Nanobody variants against an Actinomycetes 2'-5' RNA ligase

Target, the 2'-5' RNA ligase: MSTPISHTPEPPVDDEDGEITLGVSITVPEPHASELTHWRVKIGDPLANLVEPHITLIPPTAIPVAQLSDVLDRLRWHAARHHDFTLHLRGTGTFRPISDVVFVAVSQGISACEILADDLRFGPLEVPLQFPYHPHVTVAHNVSEDYLDEAYEGLEGFRANLVVDQVAVHRQNDNGSWDRIATYPLAKGSLRNATSTR

Starting nanobody, numbered sequentially along the chain: QVQLVESGGGLVQAGGSLRLSCAASGSTSRLGEMGWYRQAPGKQRELVAAIIRAGSATYGDFVKGRFTISRGNAKNTVYLQMNSLSVEDTAVYYCAADKNLFFDWGFQYWGQGTQVTVSS

Co-folded model of the target and the binder:
Amino acid sequence: MSTPISHTPEPPVDDEDGEITLGVSITVPEPHASELTHWRVKIGDPLANLVEPHITLIPPTAIPVAQLSDVLDRLRWHAARHHDFTLHLRGTGTFRPISDVVFVAVSQGISACEILADDLRFGPLEVPLQFPYHPHVTVAHNVSEDYLDEAYEGLEGFRANLVVDQVAVHRQNDNGSWDRIATYPLAKGSLRNATSTR
Amino acid sequence: QVQLVESGGGLVQAGGSLRLSCAASGSTSRLGEMGWYRQAPGKQRELVAAIIRAGSATYGDFVKGRFTISRGNAKNTVYLQMNSLSVEDTAVYYCAADKNLFFDWGFQYWGQGTQVTVSS
């Protein structure tokens, strides 16, 4: 039977610099993805039609093309070490005045995202973070203050419940768009595993 | 490493025009977004315009159709055509660029700025 979600990734073609830029993310599923994309188009986000809504695990990171196959194999291995988990999106936040970004916030599943993102920072993906990792879904980026405010206020009531059961790996194209080149499943597990109250 | 160098600033009378240019050098492959910010004394830096490689642009609220951003992707150059200038446009104008279009931060690379002074 076909396994299109987990099919073998193909290496990039014609990377002049000997490098490829990867990003690793959790995909926001429908119908929420379309709802958030509608908002991004409405406020004029220049990335609205180039980048789907997502939660970043590994920010865009350049790696040597020669290492791509090994990095993909290790991403699959590391992803399989984490159980699937529940994630809740609730309301909005902003990085202003540091940067012109408004996002939908994660209200549950933060620790699971942090642990997963930390584990995926290996080898050539092991880059210093300028700030502590903070999972979020960007919905407005480098638009006017009025549009940032519109996104912040208009999505303040946004709510979504997700099951995170895979990670997506993307390659950046020359025009700034992203192609999904792989998806790797997390381990199936009990989302209600016995837990310490500590 | 990316270095950004602005040019085209200077003194201009109110109602006049200027064209700012910014050239990127160094490791300039994959600059995804480029733009212009400005900062007047005692004020926070504010977005003037930003443009992605695909050509989509956005503008600060105060621009009101007076400014146009464009870019030459082959040379990683960004331009700002400024028309109908007023005294309130007096500021240092900074070129900015970013390789990672949607993760966590605004622009990673910044120029040293070019002064624009609009006289009444």

All structures here are predicted, and every verdict on binding is computed from them rather than measured.

Step 1. Problem: Is I52->R with F102->L harmful or helpful? Solution: Very harmful, the prediction suggests. In the starting design, the first reference, I52 in CDR2 rests on target P46, and F102 in CDR3 against target V51, H54 and W178. The variant cannot be placed reliably. Lost hydrophobic packing at either position could be responsible.

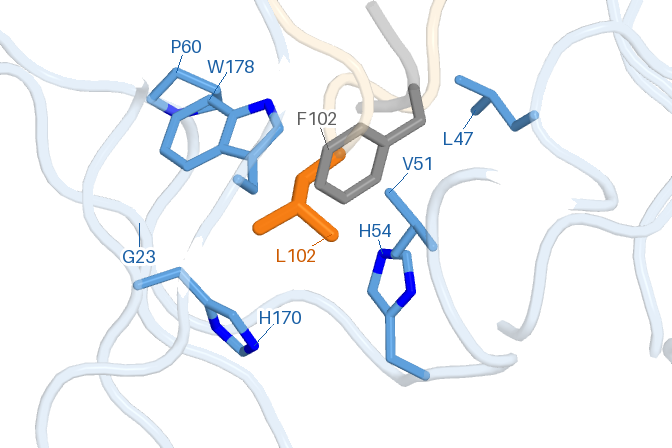
F102->L near target V51, H54 and W178, with the old side chain gray, the new one orange and target residues blue. Only one of the repeated predictions is pictured each time, with dashes for its possible hydrogen bonds; the discussion ignores those that don't recur across predictions.

Step 2. Problem: How do T58->F and F103->A affect recognition of the target? Solution: Predicted recognition improves greatly. In CDR2, F58 keeps threonine's contact with target V143 and adds G44. In CDR3, position 103 trades packing against target H54, T56, P59 and P60 for a backbone hydrogen bond to T138. Binder L101, D104 and G106 gain backbone bonds to target W178, H136 and S99, respectively. Removing the ring may let the loop settle, though neither swap is tested alone. This variant becomes the reference.

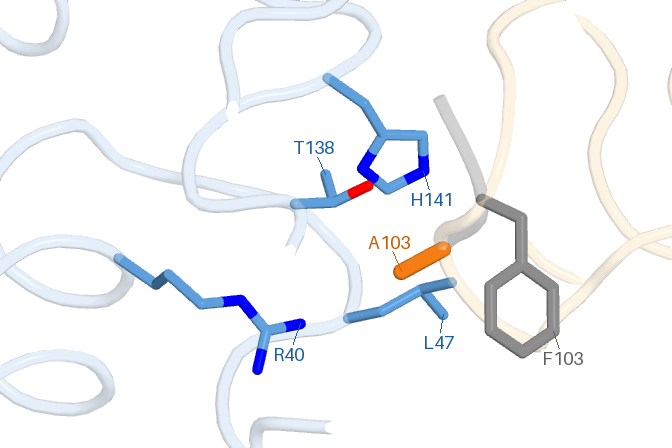
F103->A near target L47, T138 and H141, with the old binder laid onto the new pose.

Step 3. Problem: With R30->Y and E33->K in CDR1, does the binder hold on as well as before? Solution: No, its predicted hold is far weaker. In the reference, R30 touches target T21, while E33 lies against target P46 and hydrogen-bonds to H141 and N142. No dependable pose emerges. Reversing the charge at 33 plausibly disrupts those bonds, but tyrosine may contribute.

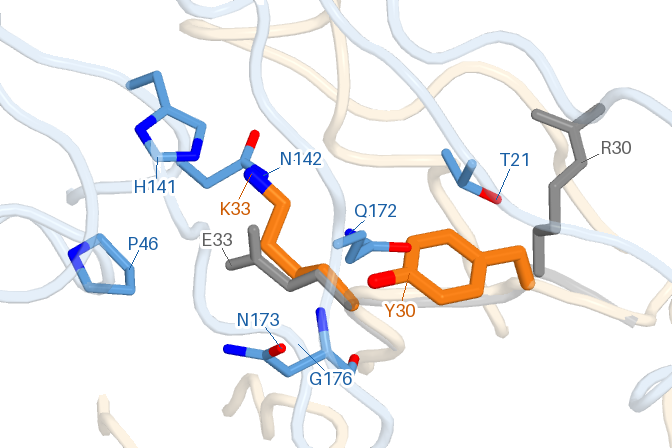
R30->Y and E33->K overlaid on the earlier pose, near target T21, H141 and N142.

Step 4. Problem: Would R30->L make the binder better? Solution: Probably not; predicted binding looks unchanged. Arginine rests against target T21 and leucine only grazes it, suggesting that this contact matters little. The reference keeps R30.

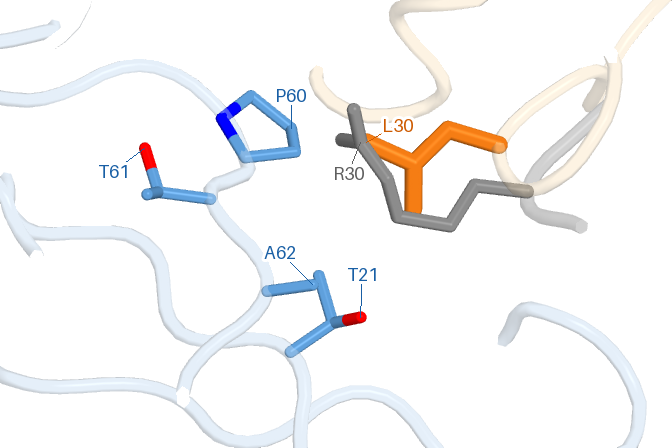
R30->L near target T21, P60 and A62.

Step 5. Problem: Is the variant with L101->A and F107->S in CDR3 worse at binding than the reference? Solution: Yes, it is predicted to be far worse. L101 contacts target L47 and G176, with a backbone bond to W178; F107 meets target N142 through packing and a backbone bond. The variant has no trustworthy pose. Both side chains shrink at once, so their effects cannot be separated here.

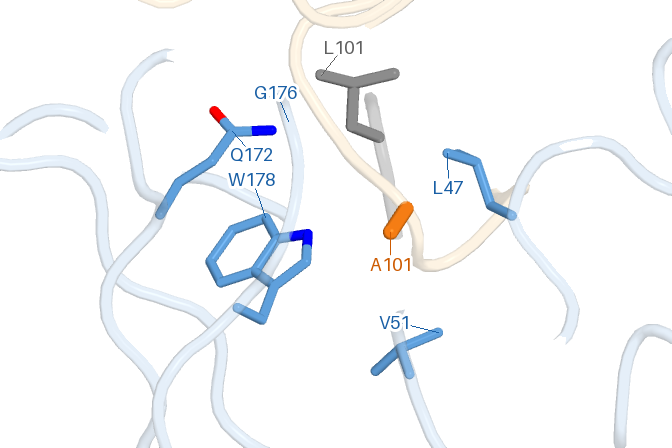
L101->A near target L47, G176 and W178.

Step 6. Problem: Is E33->W harmful or helpful? Solution: Very harmful, according to the model. Glutamate hydrogen-bonds to target H141 and N142, whereas the variant finds no convincing placement. A bulky indole probably cannot replace a carboxylate at this polar spot.

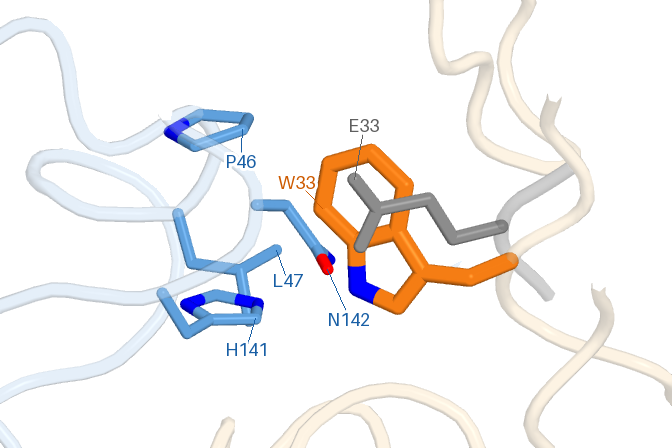
E33->W near target P46, H141 and N142.

Step 7. Problem: What does D104->K in CDR3 do to recognition? Solution: Predicted recognition suffers badly. D104 hydrogen-bonds to target T56 and, through its backbone, to H136. With lysine the pose is uncertain, perhaps because a long, positive side chain fits poorly among these groups.

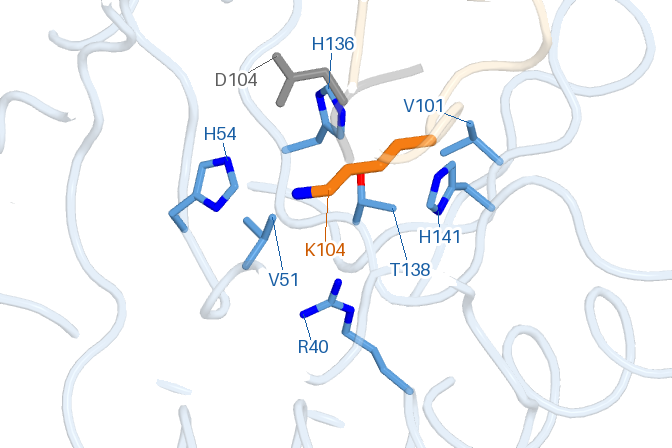
D104->K overlaid on the earlier pose, near target R40, H54, H136 and T138.

Step 8. Problem: Does the variant with R30->Y and A103->I still hold the target as well? Solution: No, its modelled hold is much weaker. Y30 only brushes target T21, where arginine packs. Alanine's backbone bond to target T138 gives way to isoleucine contacts with target L47, V51 and H141. Binder L101 loses its bond to target W178, and binder W105 and G106 lose contacts with target S99. Bulk at 103 may displace the loop, although Y30 could share the blame.

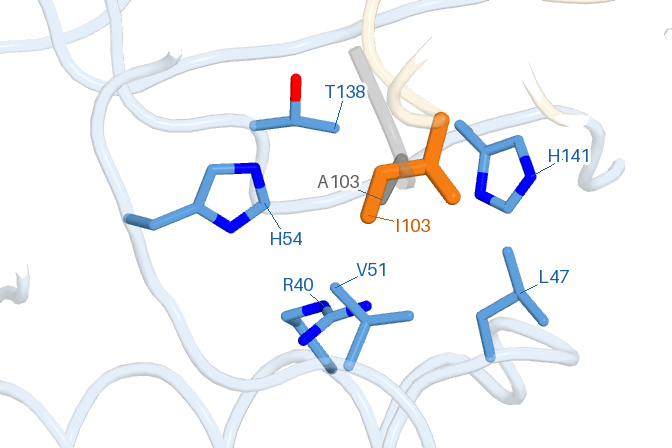
A103->I near target L47, V51, T138 and H141.

Step 9. Problem: Would F102->L with D104->M improve the binder? Solution: Probably not; the prediction is far worse. F102 sits among target G23, S25, H54, T56, P60, H170 and W178, and D104 bonds to target T56 and H136. The variant lacks a reliable pose. Leucine may underfill the pocket, methionine may be too nonpolar, or both.

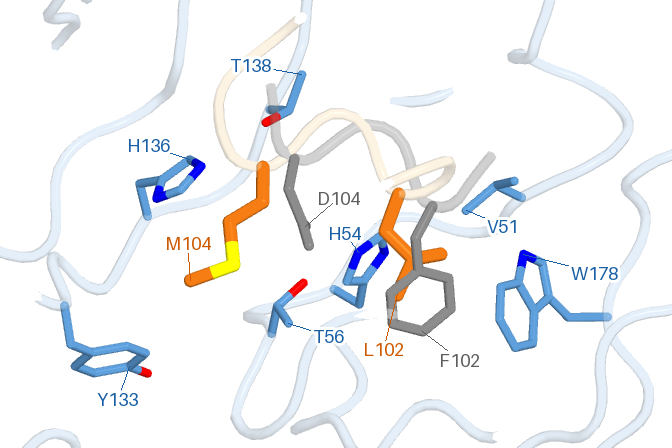
F102->L and D104->M near target H54, T56, H136 and W178.

Step 10. Problem: Do N100->V and Q108->N in CDR3 leave binding worse than in the reference? Solution: Yes, much worse in the prediction. N100 leans on target P60, and Q108 just reaches target Q130. The variant cannot be positioned with confidence, and these modest contacts do not explain why.

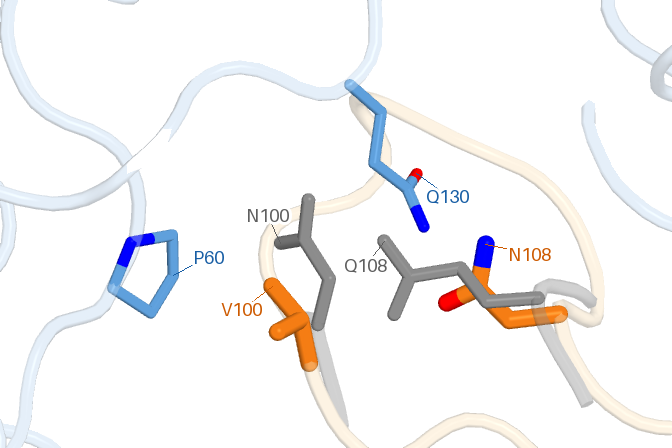
N100->V and Q108->N with target P60 and Q130.

Step 11. Problem: Is F102->W harmful or helpful? Solution: Helpful, the model indicates. Tryptophan keeps most of phenylalanine's packing and its backbone bond to target H54, and adds hydrogen bonds to target H54 and T56. A larger ring with an NH group seems to suit this partly polar pocket. Binder A103 also gains contact with target L47 and V51, and binder D104 another bond to target H136. W102 joins the reference.

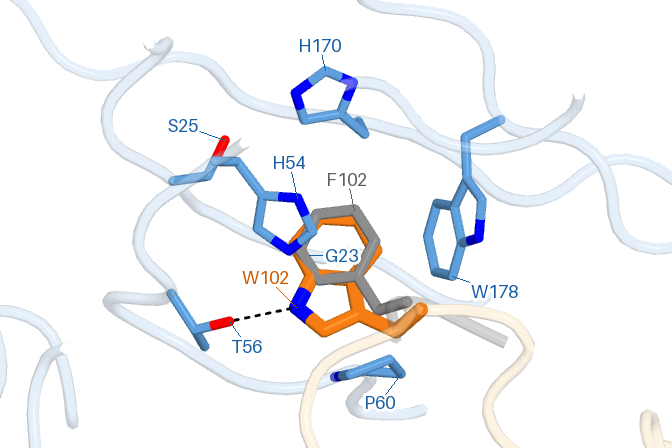
F102->W among target S25, H54, T56, H170 and W178.

Step 12. Problem: How does F107->Q affect recognition? Solution: Computed recognition suffers greatly. Glutamine keeps both the packing and the backbone bond with target N142, so local contacts do not explain it. Elsewhere, binder E33 and Y37 lose hydrogen bonds to target H141 and D100, and binder L47 leaves target V143. The nanobody may shift, with new contacts from framework Q44 and R45 to target E145 and D100 failing to compensate.

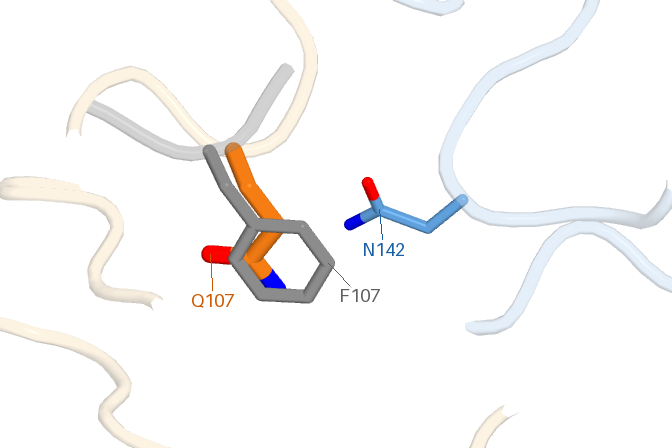
F107->Q beside target N142.

Step 13. Problem: With G106->Y and F107->Y in CDR3, does the binder hold on as well? Solution: No, it is expected to hold far less well. The original residues make backbone bonds to target S99 and N142; the variant has no clear pose. The loop may need glycine's flexibility, or the added hydroxyl at 107 may interfere.

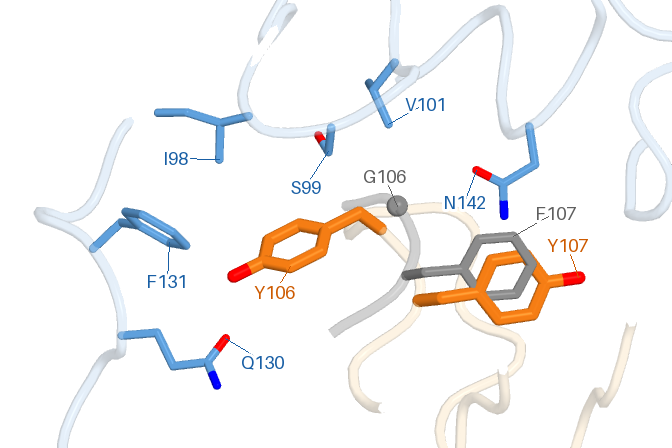
G106->Y and F107->Y near target S99, F131 and N142.

Step 14. Problem: Would R30->K make the binder better? Solution: Probably not; the prediction is about level. In the current reference, R30 forms a salt bridge with target D14, while lysine lies against target E16. Either positive residue seems acceptable beside this acidic stretch. R30 stays.

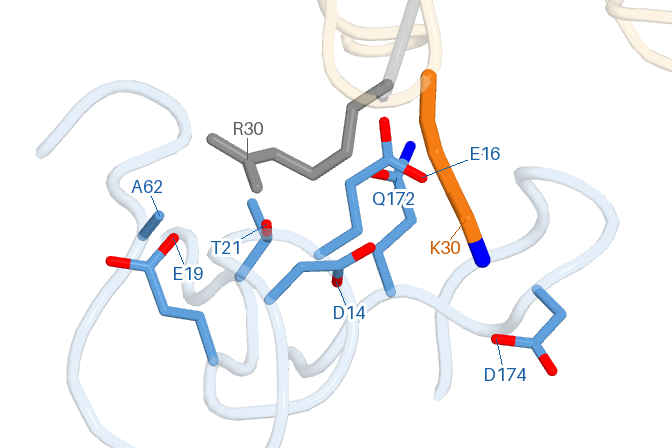
R30->K near target D14, E16 and D174.

Step 15. Problem: Is the D104->Q variant worse at binding than the reference? Solution: No, they are predicted to be comparable. Glutamine loses aspartate's side-chain bonds to target T56 and H136, but keeps the T56 packing and backbone bonds to H136 and T138. Binder A103, W105 and Q108 each lose a contact too. The backbone bonds may matter more than the negative charge. The reference retains D104.

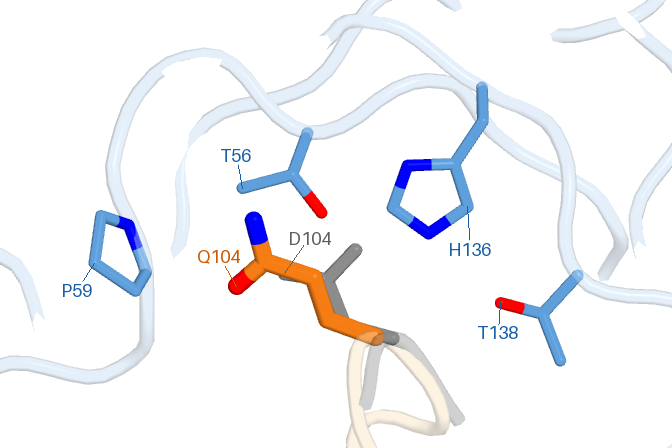
D104->Q near target T56, H136 and T138.

Step 16. Problem: Is S29->H with F58->I harmful or helpful? Solution: Neither, as modelled. In CDR1, S29 skims target D14 and histidine skims D17. F58 now only grazes target G44, whereas isoleucine rests on V143. Both positions seem peripheral, and neither swap is kept.

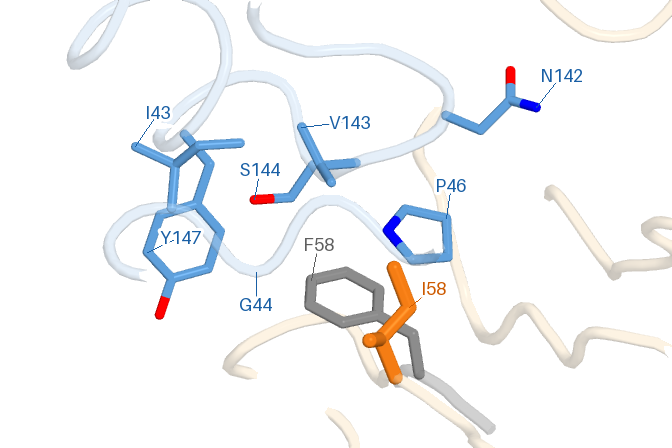
F58->I near target G44 and V143.

Step 17. Problem: What do F58->N and L101->A do to recognition? Solution: Predicted recognition improves. Where F58 brushes target G44, asparagine lightly touches G44, P46, N142 and V143. A101 gives up target G176 but keeps the contact with target L47 and the backbone bond to W178. Binder E33 gains packing against target L47 and H141, and binder Y37 against target D100, while binder Q108 loses a bond to target Q130. Smaller side chains may allow closer seating, though neither swap earns the credit alone. Both are carried forward.

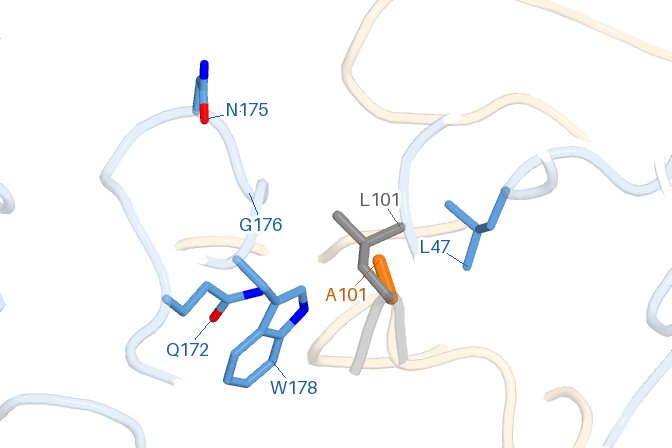
L101->A near target L47, G176 and W178.

The best design overall comes from step 17. It carries T58->N, L101->A, F102->W and F103->A, and is predicted to bind far better than the start, with a confidently modelled interface.

Final sequence: QVQLVESGGGLVQAGGSLRLSCAASGSTSRLGEMGWYRQAPGKQRELVAAIIRAGSANYGDFVKGRFTISRGNAKNTVYLQMNSLSVEDTAVYYCAADKNAWADWGFQYWGQGTQVTVSS

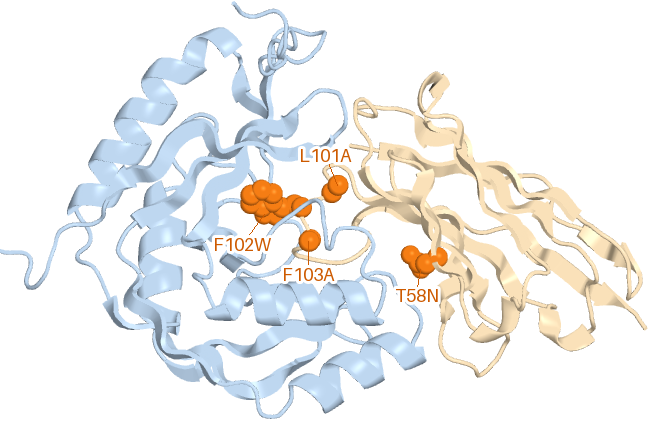
The final complex, with the target pale blue, the binder pale orange and side chains that differ from the start as orange spheres.

The predictions favor an interface carried by binder CDR3. Position 102 wants a large aromatic, best of those tried being tryptophan, which packs against target H170 and W178 and hydrogen-bonds to H54 and T56. Around it, the favored design has small residues at 101, 103 and 106, whose backbones bond to target W178, T138 and S99. Position 104 accepts polar aspartate or glutamine. The models also favor keeping binder E33 against target H141 and N142, and binder F107 against target N142. Binder N100, W105 and Y37 add contacts with target P60, F131 and D100, while positions 30 and 58 appear more tolerant.

The single swaps to avoid are E33->W, D104->K and F107->Q. The predictions also disfavor I52->R, R30->Y, E33->K, N100->V, F102->L, A103->I, D104->M, G106->Y, F107->S, F107->Y and Q108->N, but only in pairs, so their individual costs remain uncertain.